# Substitutions in an antibody Fv against a DUF4926 domain-containing protein

The target was a DUF4926 domain-containing protein from Acidobacteriaceae.

Target sequence: MTPAERADLPSLTEKIVHLETVQGDKLMAKLLFVFDEGETPDLFCVEVERGQEGTWIEKPEAGYSILLADVASVKVEPNQ

Starting Fv, numbered sequentially along each chain: VH: QVQLVQSGAEVKKPGSSVKVSCKASGYNALRYAMSWVRQAPGQGLEYLGYIVPGVDTKNYNEKFKGRVTITADKSTSTAYMELSSLRSEDTAVYYCARGPLRRFTLLDMDVWGQGTMVTVSS VL: DVVMTQSPLSLPVTLGQPASISCRSSQSLVHRNGDNGLNWFQQRPGQSPRRLIYKASNRDSGVPDRFSGSGSGTDFTLKISRVEAEDVGVYYCMQSLESPATFGQGTKLEIK

The two are predicted to dock like this:
């Protein structure tokens, strides 16, 4: 992530995003919180899937944090 | 000065329920999982489940899934574990333990509470 | 459930001598990121558990350097290079790779 992309993360809270990790994992998630301070900056998200009516449904056991250092990219899903 | 302070000892009758609290201080409790582990007298450690308050994600050991409920009150930084339908074999010290829960990493238990003795007797 | 097996279960040691505790898992604890989901805890008499080692070999903050962890996959070892009186207690390994997290039976370390 570039410094500009990292600084923009808070503006993406409550949105569905395409998140890619530095390990190459790709996930669809709702961004919940960004903690860009302290020794372990991280974001919190919950994975989502497409519902039958075209809505996004949160996966109840798939919420966790990701270290900002492990995030390669975050892009807003255009069809929310 | 991360601290986990648990509620006091309890004596319960079989068939009743117990709710143990764990108050966190010295860190942002939304950023960490809170796990619950028990230890029967003279026995080893047994995992019960966890909650991640920041995302309201829960996991339960299937052995206890029908009887254990784990919750959190974000405004007070307090986690709770409730065990129902108590039996004598549920007599144990119950611990809370925090740790980060990250995608692609492992559940952690880096700080533990002091423990809460729950005695189930008729 | 992943079965964690410790040996020995009882470990009498002379002060100043080394101690070694084995932990074996019923399946590999290597996470896809290369980390081992194996932790070591110390429980002194009358106290709650304290983490000593995480990810098989990383010493926790404030843990003396006489404690070391090693191993990967299914076989892990906790070593104390020179046992001191305050090391008396029960030592547990724990895997956290698979739900539910599971512990070894414990190894009671005593001064003989």
């Amino acid at each position: 992530m570039t410094p500009a992309e990292r600084a923009d993360l808070p503006s993406l809270t409550e949105k569905i995003v395409h998140l890619e990790t530095v390990q190459g994992d790709k996930l669809m998630a709702k961004l919940l919180f960004v903690f860009d301070e302290g020794e372990t900056p991280d974001l919190f998200c919950v994975e989502v899937e497409r519902g039958q009516e075209g809505t996004w449904i949160e996966k109840p056991e798939a919420g966790y944090s990701i270290l900002l250092a492990d995030v390669a990219s975050v892009k807003v899903e255009p069809n929310q | 000065q991360v601290q986990l302070v648990q509620s006091g000892a309890e004596v319960k009758k079989p068939g009743s329920s117990v709710k143990v609290s764990c108050k966190a201080s010295g860190y942002n409790a939304l950023r960490y999982a809170m796990s619950w582990v028990r230890q029967a007298p003279g026995q080893g450690l047994e995992y019960l489940g966890y909650i991640v308050p920041g995302v309201d994600t829960k996991n339960y050991n299937e052995k206890f899934k029908g009887r254990v409920t784990i919750t959190a009150d974000k405004s007070t930084s307090t986690a709770y574990m409730e065990l129902s339908s108590l039996r004598s074999e549920d007599t144990a010290v119950y611990y809370c333990a925090r740790g980060p829960l990250r995608r692609f990493t492992l559940l952690d238990m880096d700080v533990w509470g002091q423990g809460t003795m729950v005695t189930v007797s008729s | 459930d992943v079965v964690m097996t410790q040996s020995p279960l009882s470990l009498p040691v002379t002060l100043g001598q080394p101690a070694s505790i084995s932990c074996r898992s019923s399946q590999s604890l290597v996470h896809r990121n290369g980390d081992n989901g194996l932790n070591w805890f110390q429980q002194r008499p009358g106290q709650s558990p304290r983490r000593l080692i995480y990810k098989a070999s990383n010493r926790d903050s404030g843990v003396p350097d006489r404690f070391s962890g090693s191993g990967s996959g299914t076989d892990f070892t906790l070593k104390i290079s020179r046992v001191e009186a305050e090391d008396v207690g029960v030592y547990y390994c724990m895997q956290s790779l698979e739900s539910p997290a599971t512990f070894g039976q414990g190894t009671k370390l005593e001064i003989k």

All structures and binding effects described here were predicted by computation, and none was measured.

## CDR-H3 and the target strand around Ser65

The first mutant, H:R103Y + H:L106R (H: and L: mark the heavy and light chains; target residues have no prefix), was expected to weaken binding greatly. In the starting design, which served as the baseline, H:Arg103 formed a salt bridge with Glu47, lay against Leu27 and Tyr64, and hydrogen-bonded to Tyr64 and, backbone to backbone, to Ser65. H:Leu106 had no consistent contact. The mutant could not be placed reliably on the target, and the effects of its two substitutions could not be separated.

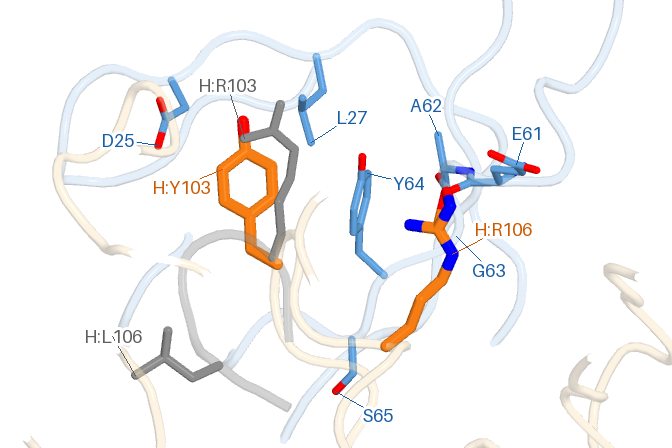
H:R103Y + H:L106R near target Leu27, Glu61, Tyr64 and Ser65, with old side chains in gray, new ones in orange and target residues in blue. Each close-up shows one of several predicted models, with close polar atoms joined by dashes; the text goes by what most predictions agree on, which may be fewer bonds.

With H:R102K + H:R103Y, predicted engagement with the target faded sharply. H:Arg102 had paired with Asp42, hydrogen-bonded to Ser65 and rested against Leu67. Lysine preserved the charge but lacked arginine's flat guanidinium group, which can donate several hydrogen bonds at once, while tyrosine removed the neighbouring charge. No dependable binding mode emerged.

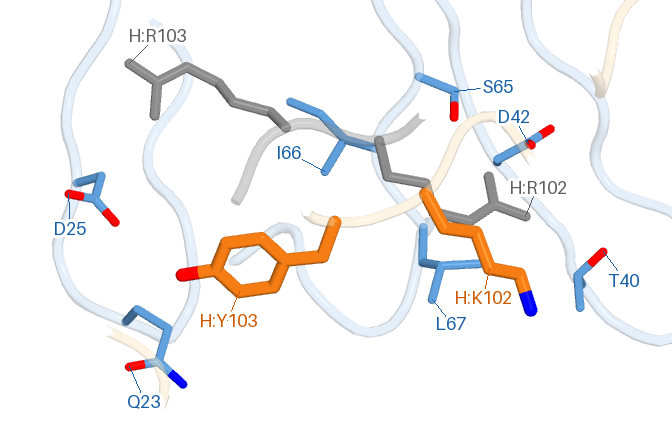
H:R102K + H:R103Y, overlaid on the baseline pose, with target Asp25, Asp42, Ser65 and Leu67.

The computed outcome of H:R102T + H:R103T was a large loss. Threonine is short and neutral, so neither position could have kept its salt bridge to Asp42 or Glu47. A hydroxyl was probably a poor replacement for arginine's reach and charge, although the modelled complex was too uncertain to confirm this.

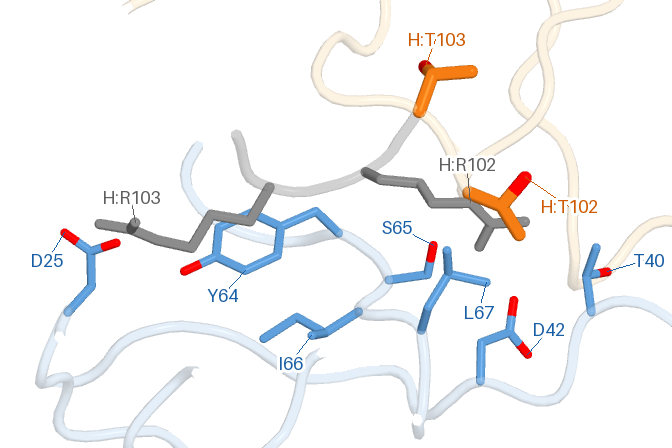
H:R102T + H:R103T, overlaid on the baseline pose, with target Asp25, Asp42, Tyr64 and Ser65.

## The heavy-chain loops and CDR-L1

H:D56I + H:R102K was expected to reduce binding severely. H:Asp56, in CDR-H2, had only grazed Pro60, and the mutant had no well-defined position on the target. Since H:Arg103 was retained, the result suggested that charge alone was insufficient at H:102, though replacing an aspartate with a hydrophobic residue may have carried its own cost.

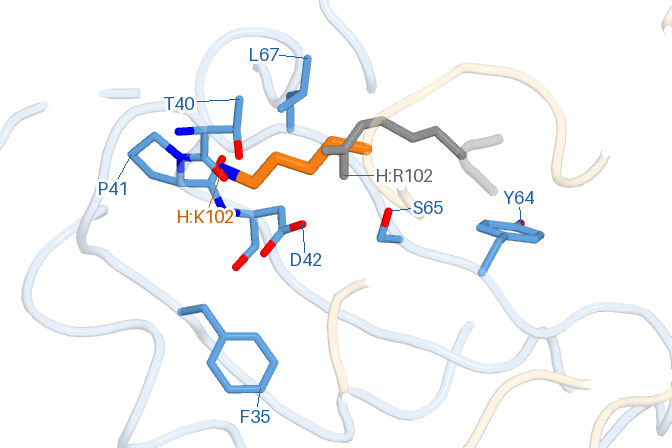
H:R102K, overlaid on the baseline pose, with target Asp42, Ser65 and Leu67.

Modelled engagement fell steeply for H:L101W + L:R32Y. H:Leu101 had hydrogen-bonded to Ser65 through its main chain, and L:Arg32, in CDR-L1, had formed a salt bridge with Asp25. A bulky indole might have disturbed the close approach of the two backbones, and tyrosine could not supply the charge. Without a trustworthy structure, neither explanation could be preferred.

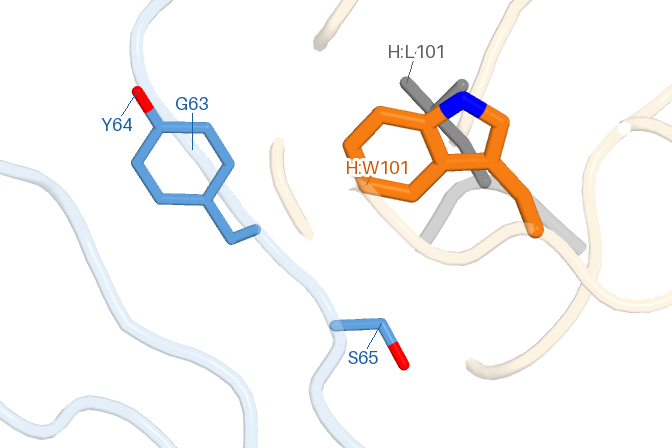
H:L101W beside target Gly63, Tyr64 and Ser65.

For H:R31I + H:V55F, the predicted result was a major loss. H:Arg31, in CDR-H1, had lain against Phe35 and Phe44 while bonding to Asp42 and the Thr40 backbone. H:Val55 had nestled among Leu32, Phe44 and Gly63. Isoleucine could imitate only the nonpolar part of arginine, and phenylalanine may have been too large for the valine site, but the mutant's placement remained unresolved.

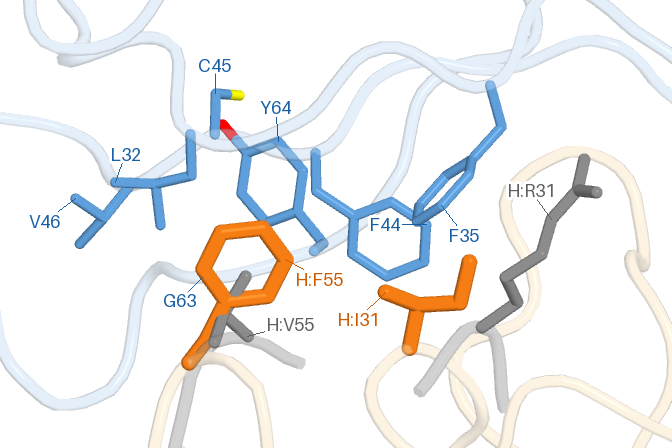
H:R31I + H:V55F, overlaid on the baseline pose, with target Leu32, Phe35, Phe44 and Gly63.

H:L101G + H:R102N was expected to leave binding much weaker, so the starting design remained the baseline. No reliable complex was obtained. Glycine could in principle keep the main-chain bonds to Ser65, but its flexibility may have loosened the loop, while the short, neutral asparagine could not reproduce the salt bridge to Asp42.

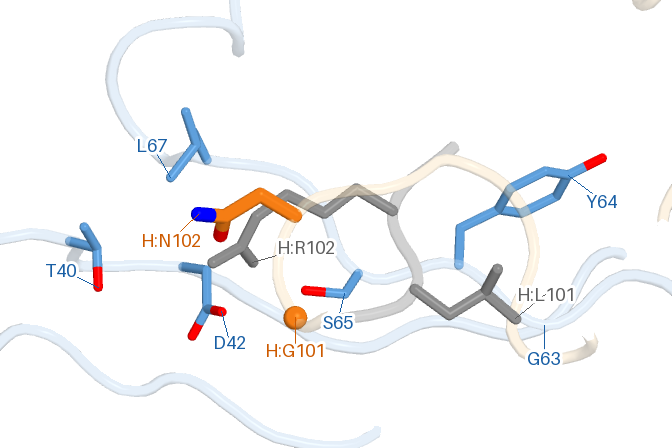
H:L101G + H:R102N near target Asp42, Tyr64, Ser65 and Leu67.

## CDR-H2, CDR-H3 and the surface around Gly63

With H:T57F + H:L106R, predicted engagement intensified greatly, and this mutant became the baseline. H:Thr57 had contacted Glu61 and Gly63 and hydrogen-bonded to the Gly63 backbone. Phenylalanine gave up that bond but lay against Phe44, Val46 and Gly63, plausibly burying more of a hydrophobic patch. H:Arg106 reached the target where leucine had made no lasting contact, bonding to the Glu61 backbone and resting on Tyr64.

The Fv also shifted. H:Val52 met Phe44 and H:Asn59 bonded to the Pro60 backbone, whereas H:Arg31 left Phe44, H:Val55 left Gly63, and H:Leu101 lost a hydrogen bond to Ser65. Neither substitution could be credited alone, but the presence of H:L106R here pointed to H:R103Y as the likelier liability in the first mutant.

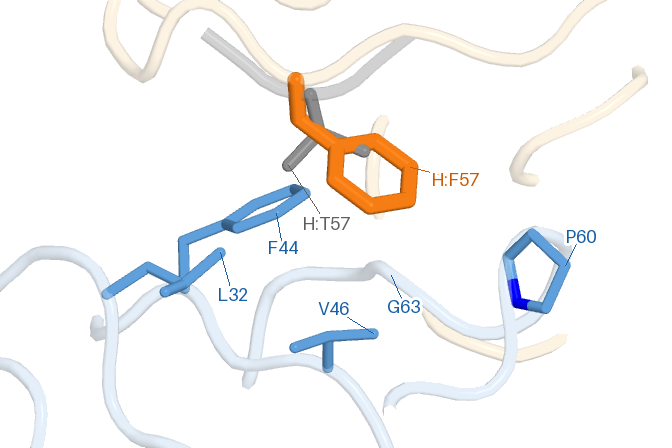
H:T57F, with the earlier binder overlaid on the mutant's pose, among target Leu32, Phe44, Val46, Pro60 and Gly63.

## The acidic residues Asp25, Asp42 and Glu47

The computed outcome of H:R31H + H:R103A was a large loss against the new baseline. There, H:Arg103 formed salt bridges with Asp25 and Glu47 and both touched and hydrogen-bonded to Tyr64, while H:Arg31 still engaged Phe35, Thr40 and Asp42. Alanine and a mostly neutral histidine removed charges facing these acids, which may explain why no convincing pose was found.

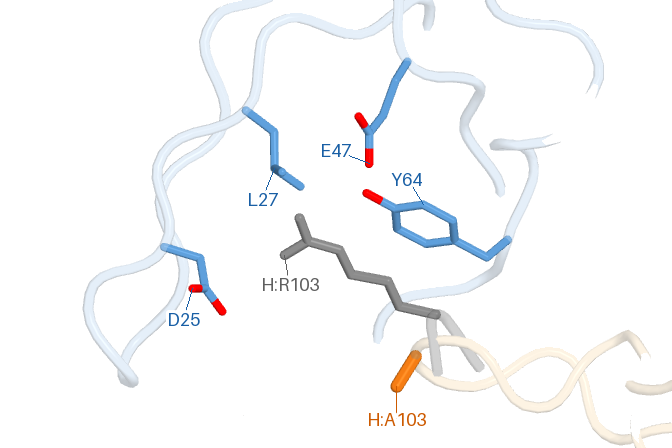
H:R103A, overlaid on the baseline pose, with target Asp25, Leu27, Glu47 and Tyr64.

H:R103Y + L:D60A was expected to impair binding severely. L:Asp60, in CDR-L2, had no persistent contact with the target, so removal of the H:Arg103 salt bridges was the more direct explanation. The mutant's orientation was uncertain, and an indirect light-chain effect could not be excluded.

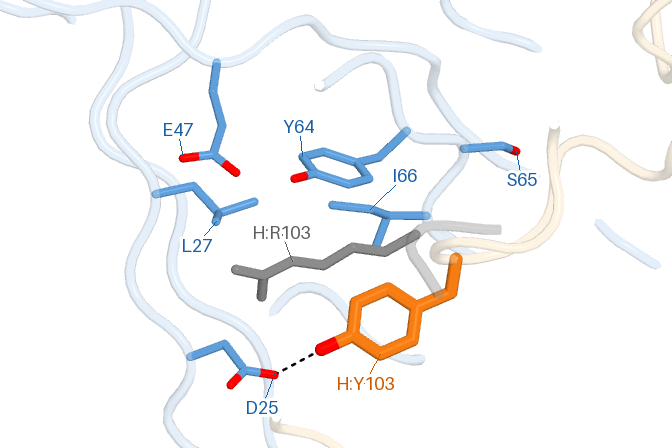
H:R103Y among target Asp25, Leu27, Glu47, Tyr64 and Ser65.

Predicted engagement also faded with H:R103Y + L:A101P, though less drastically. H:Tyr103 still lay against Tyr64 but lacked the hydrogen bond to it and the salt bridges to Asp25 and Glu47. Neither alanine nor proline at L:101 contacted the target consistently, and H:Phe57 gained a contact with Pro60. Aromatic packing thus appeared unable to replace arginine's polar interactions. The contacts did not explain why this mutant suffered less than the others carrying H:R103Y.

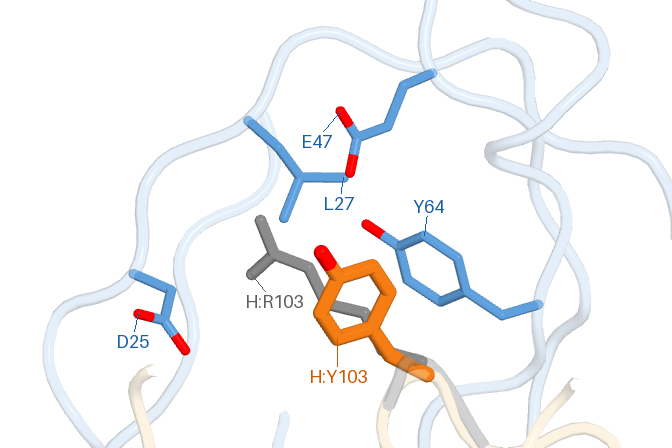
H:R103Y beside target Asp25, Leu27, Glu47 and Tyr64.

For H:R31I + H:L101E, the modelled result was a heavy loss. Isoleucine removed the group that had bonded to Asp42 and Thr40, and glutamate put a negative charge where H:Leu101 had paired with the Ser65 backbone. Both plausibly worsened the electrostatic match to an acidic surface, although the new contacts could not be established.

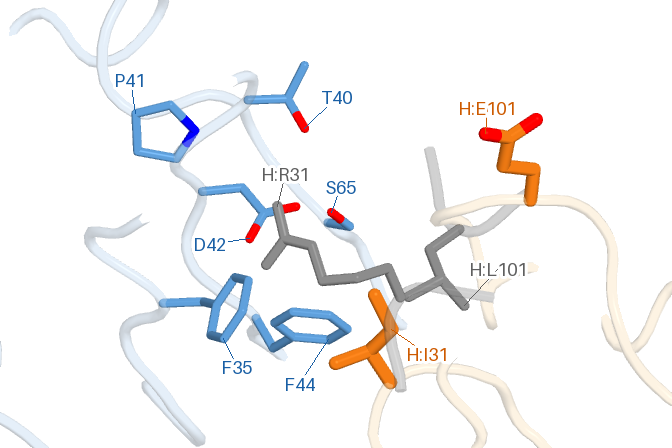
H:R31I + H:L101E near target Phe35, Thr40, Asp42, Phe44 and Ser65.

H:R103Y + H:L107A was expected to weaken binding greatly. H:Leu107 had no regular partner on the target, though shortening it might have altered the shape of CDR-H3. The complex was poorly defined, and the missing charge at H:103 again offered the simplest interpretation.

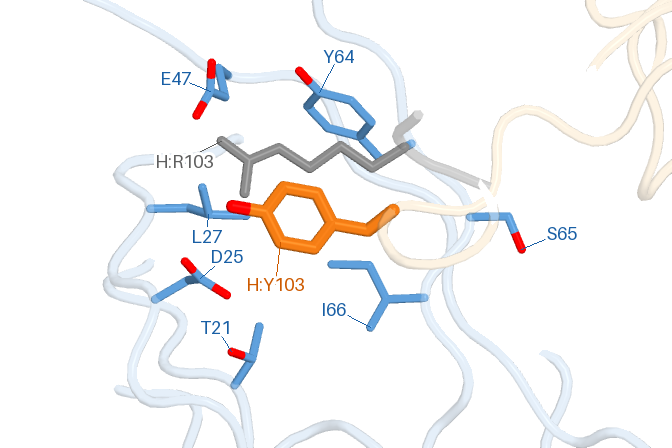
H:R103Y with target Thr21, Asp25, Leu27, Glu47 and Tyr64.

Computed engagement dropped sharply with H:R103Q + L:S99D, for which no credible binding mode was found. Glutamine could donate hydrogen bonds but could not form salt bridges with Asp25 or Glu47. L:Ser99, in CDR-L3, had only brushed Glu61, and an aspartate there may have added repulsion.

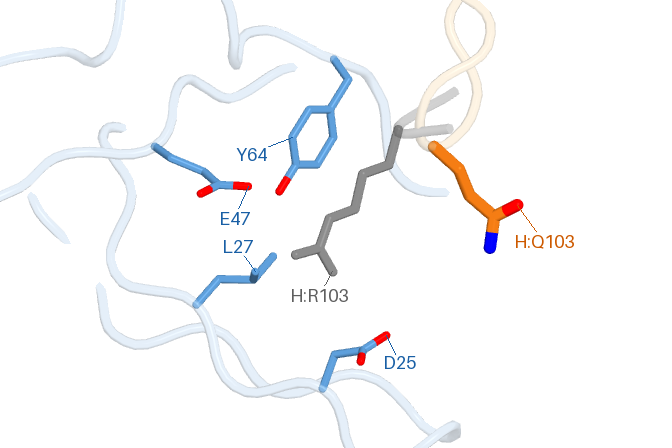
H:R103Q, overlaid on the baseline pose, with target Asp25, Leu27, Glu47 and Tyr64.

## CDR-H3 along Tyr64 and Ser65

The predicted outcome of H:R102Q + H:R106V was a large loss, leaving H:T57F + H:L106R as the baseline. H:Gln102 merely rested on Ser65, without arginine's hydrogen bond to it, the Asp42 salt bridge or the Leu67 contact. H:Val106 only skimmed Phe44 and Gly63, where arginine had held Glu61 and Tyr64.

As the Fv moved, H:Arg103 lost Glu47 and H:Phe57 exchanged Gly63 for Leu32. H:Tyr50 took over the bond to the Pro60 backbone from H:Asn59, which now simply touched that residue. These new contacts apparently did not compensate for those of the two arginines.

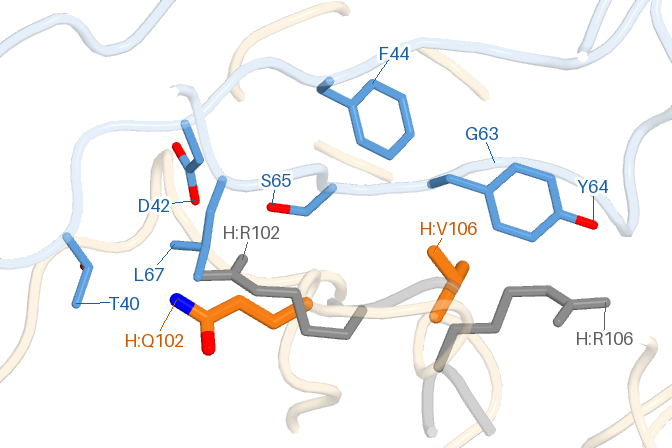
H:R102Q + H:R106V near target Asp42, Phe44, Gly63, Tyr64, Ser65 and Leu67.

H:L101I + L:R32S was expected to improve binding, and both substitutions entered the baseline. H:Ile101 kept the backbone pairing with Ser65, regained the other main-chain hydrogen bond to it, and packed against Phe44 and Ser65. Branching nearer the backbone may have suited both this space and an extended loop conformation. L:Arg32 had by then retained only a marginal contact with Asp25, so little was probably sacrificed when serine made no stable contact. Elsewhere, H:Arg31 lost its bond to Thr40. The contacts suggested isoleucine as the source of the gain, but it was not tested alone.

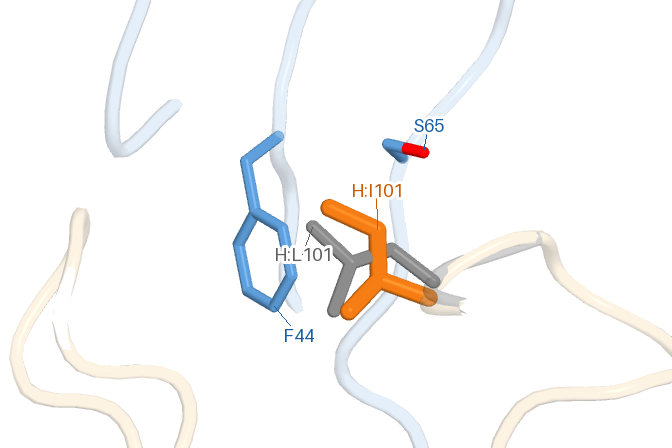
H:L101I beside target Phe44 and Ser65.

## The interface as a whole

The best design carried H:T57F + H:L101I + H:L106R + L:R32S. Its interface was modelled with confidence, and it was predicted to bind far better than the starting Fv.

Final sequence: VH: QVQLVQSGAEVKKPGSSVKVSCKASGYNALRYAMSWVRQAPGQGLEYLGYIVPGVDFKNYNEKFKGRVTITADKSTSTAYMELSSLRSEDTAVYYCARGPIRRFTRLDMDVWGQGTMVTVSS VL: DVVMTQSPLSLPVTLGQPASISCRSSQSLVHSNGDNGLNWFQQRPGQSPRRLIYKASNRDSGVPDRFSGSGSGTDFTLKISRVEAEDVGVYYCMQSLESPATFGQGTKLEIK

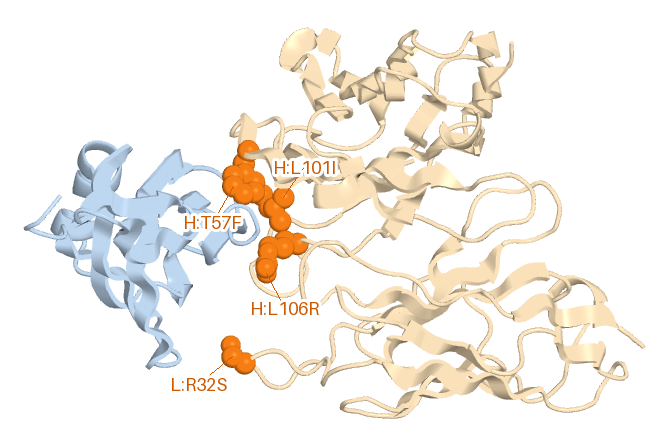
The whole final complex, with the target in pale blue, the binder in pale orange and side chains that differ from the start as orange spheres.

The predictions favoured long, positively charged side chains facing the target's acids. In the final design, H:Arg31 and H:Arg102 paired with Asp42, and H:Arg103 with Asp25, while also packing against Phe35, Leu67 and Tyr64, respectively. H:Arg106 added a bond to the Glu61 backbone and further contact with Tyr64.

They also favoured hydrophobic cover around Phe44, supplied by compact valines at H:52 and H:55, an aromatic ring at H:57 and a β-branched residue at H:101. Hydrogen bonds from the H:Ile101 main chain to Ser65 and from H:Asn59 to the Pro60 backbone bordered this patch.

The predictions argued against replacing the arginines at H:31, H:102 or H:103, since every mutant that did so fared worse, even with lysine at H:102. Mutants with tryptophan, glycine or glutamate at H:101, phenylalanine at H:55 or valine at H:106 were also disfavoured, although paired substitutions left individual blame uncertain. Overall, the preferred binder kept its heavy-chain arginines and backbone pairing while adding close nonpolar contact around Phe44.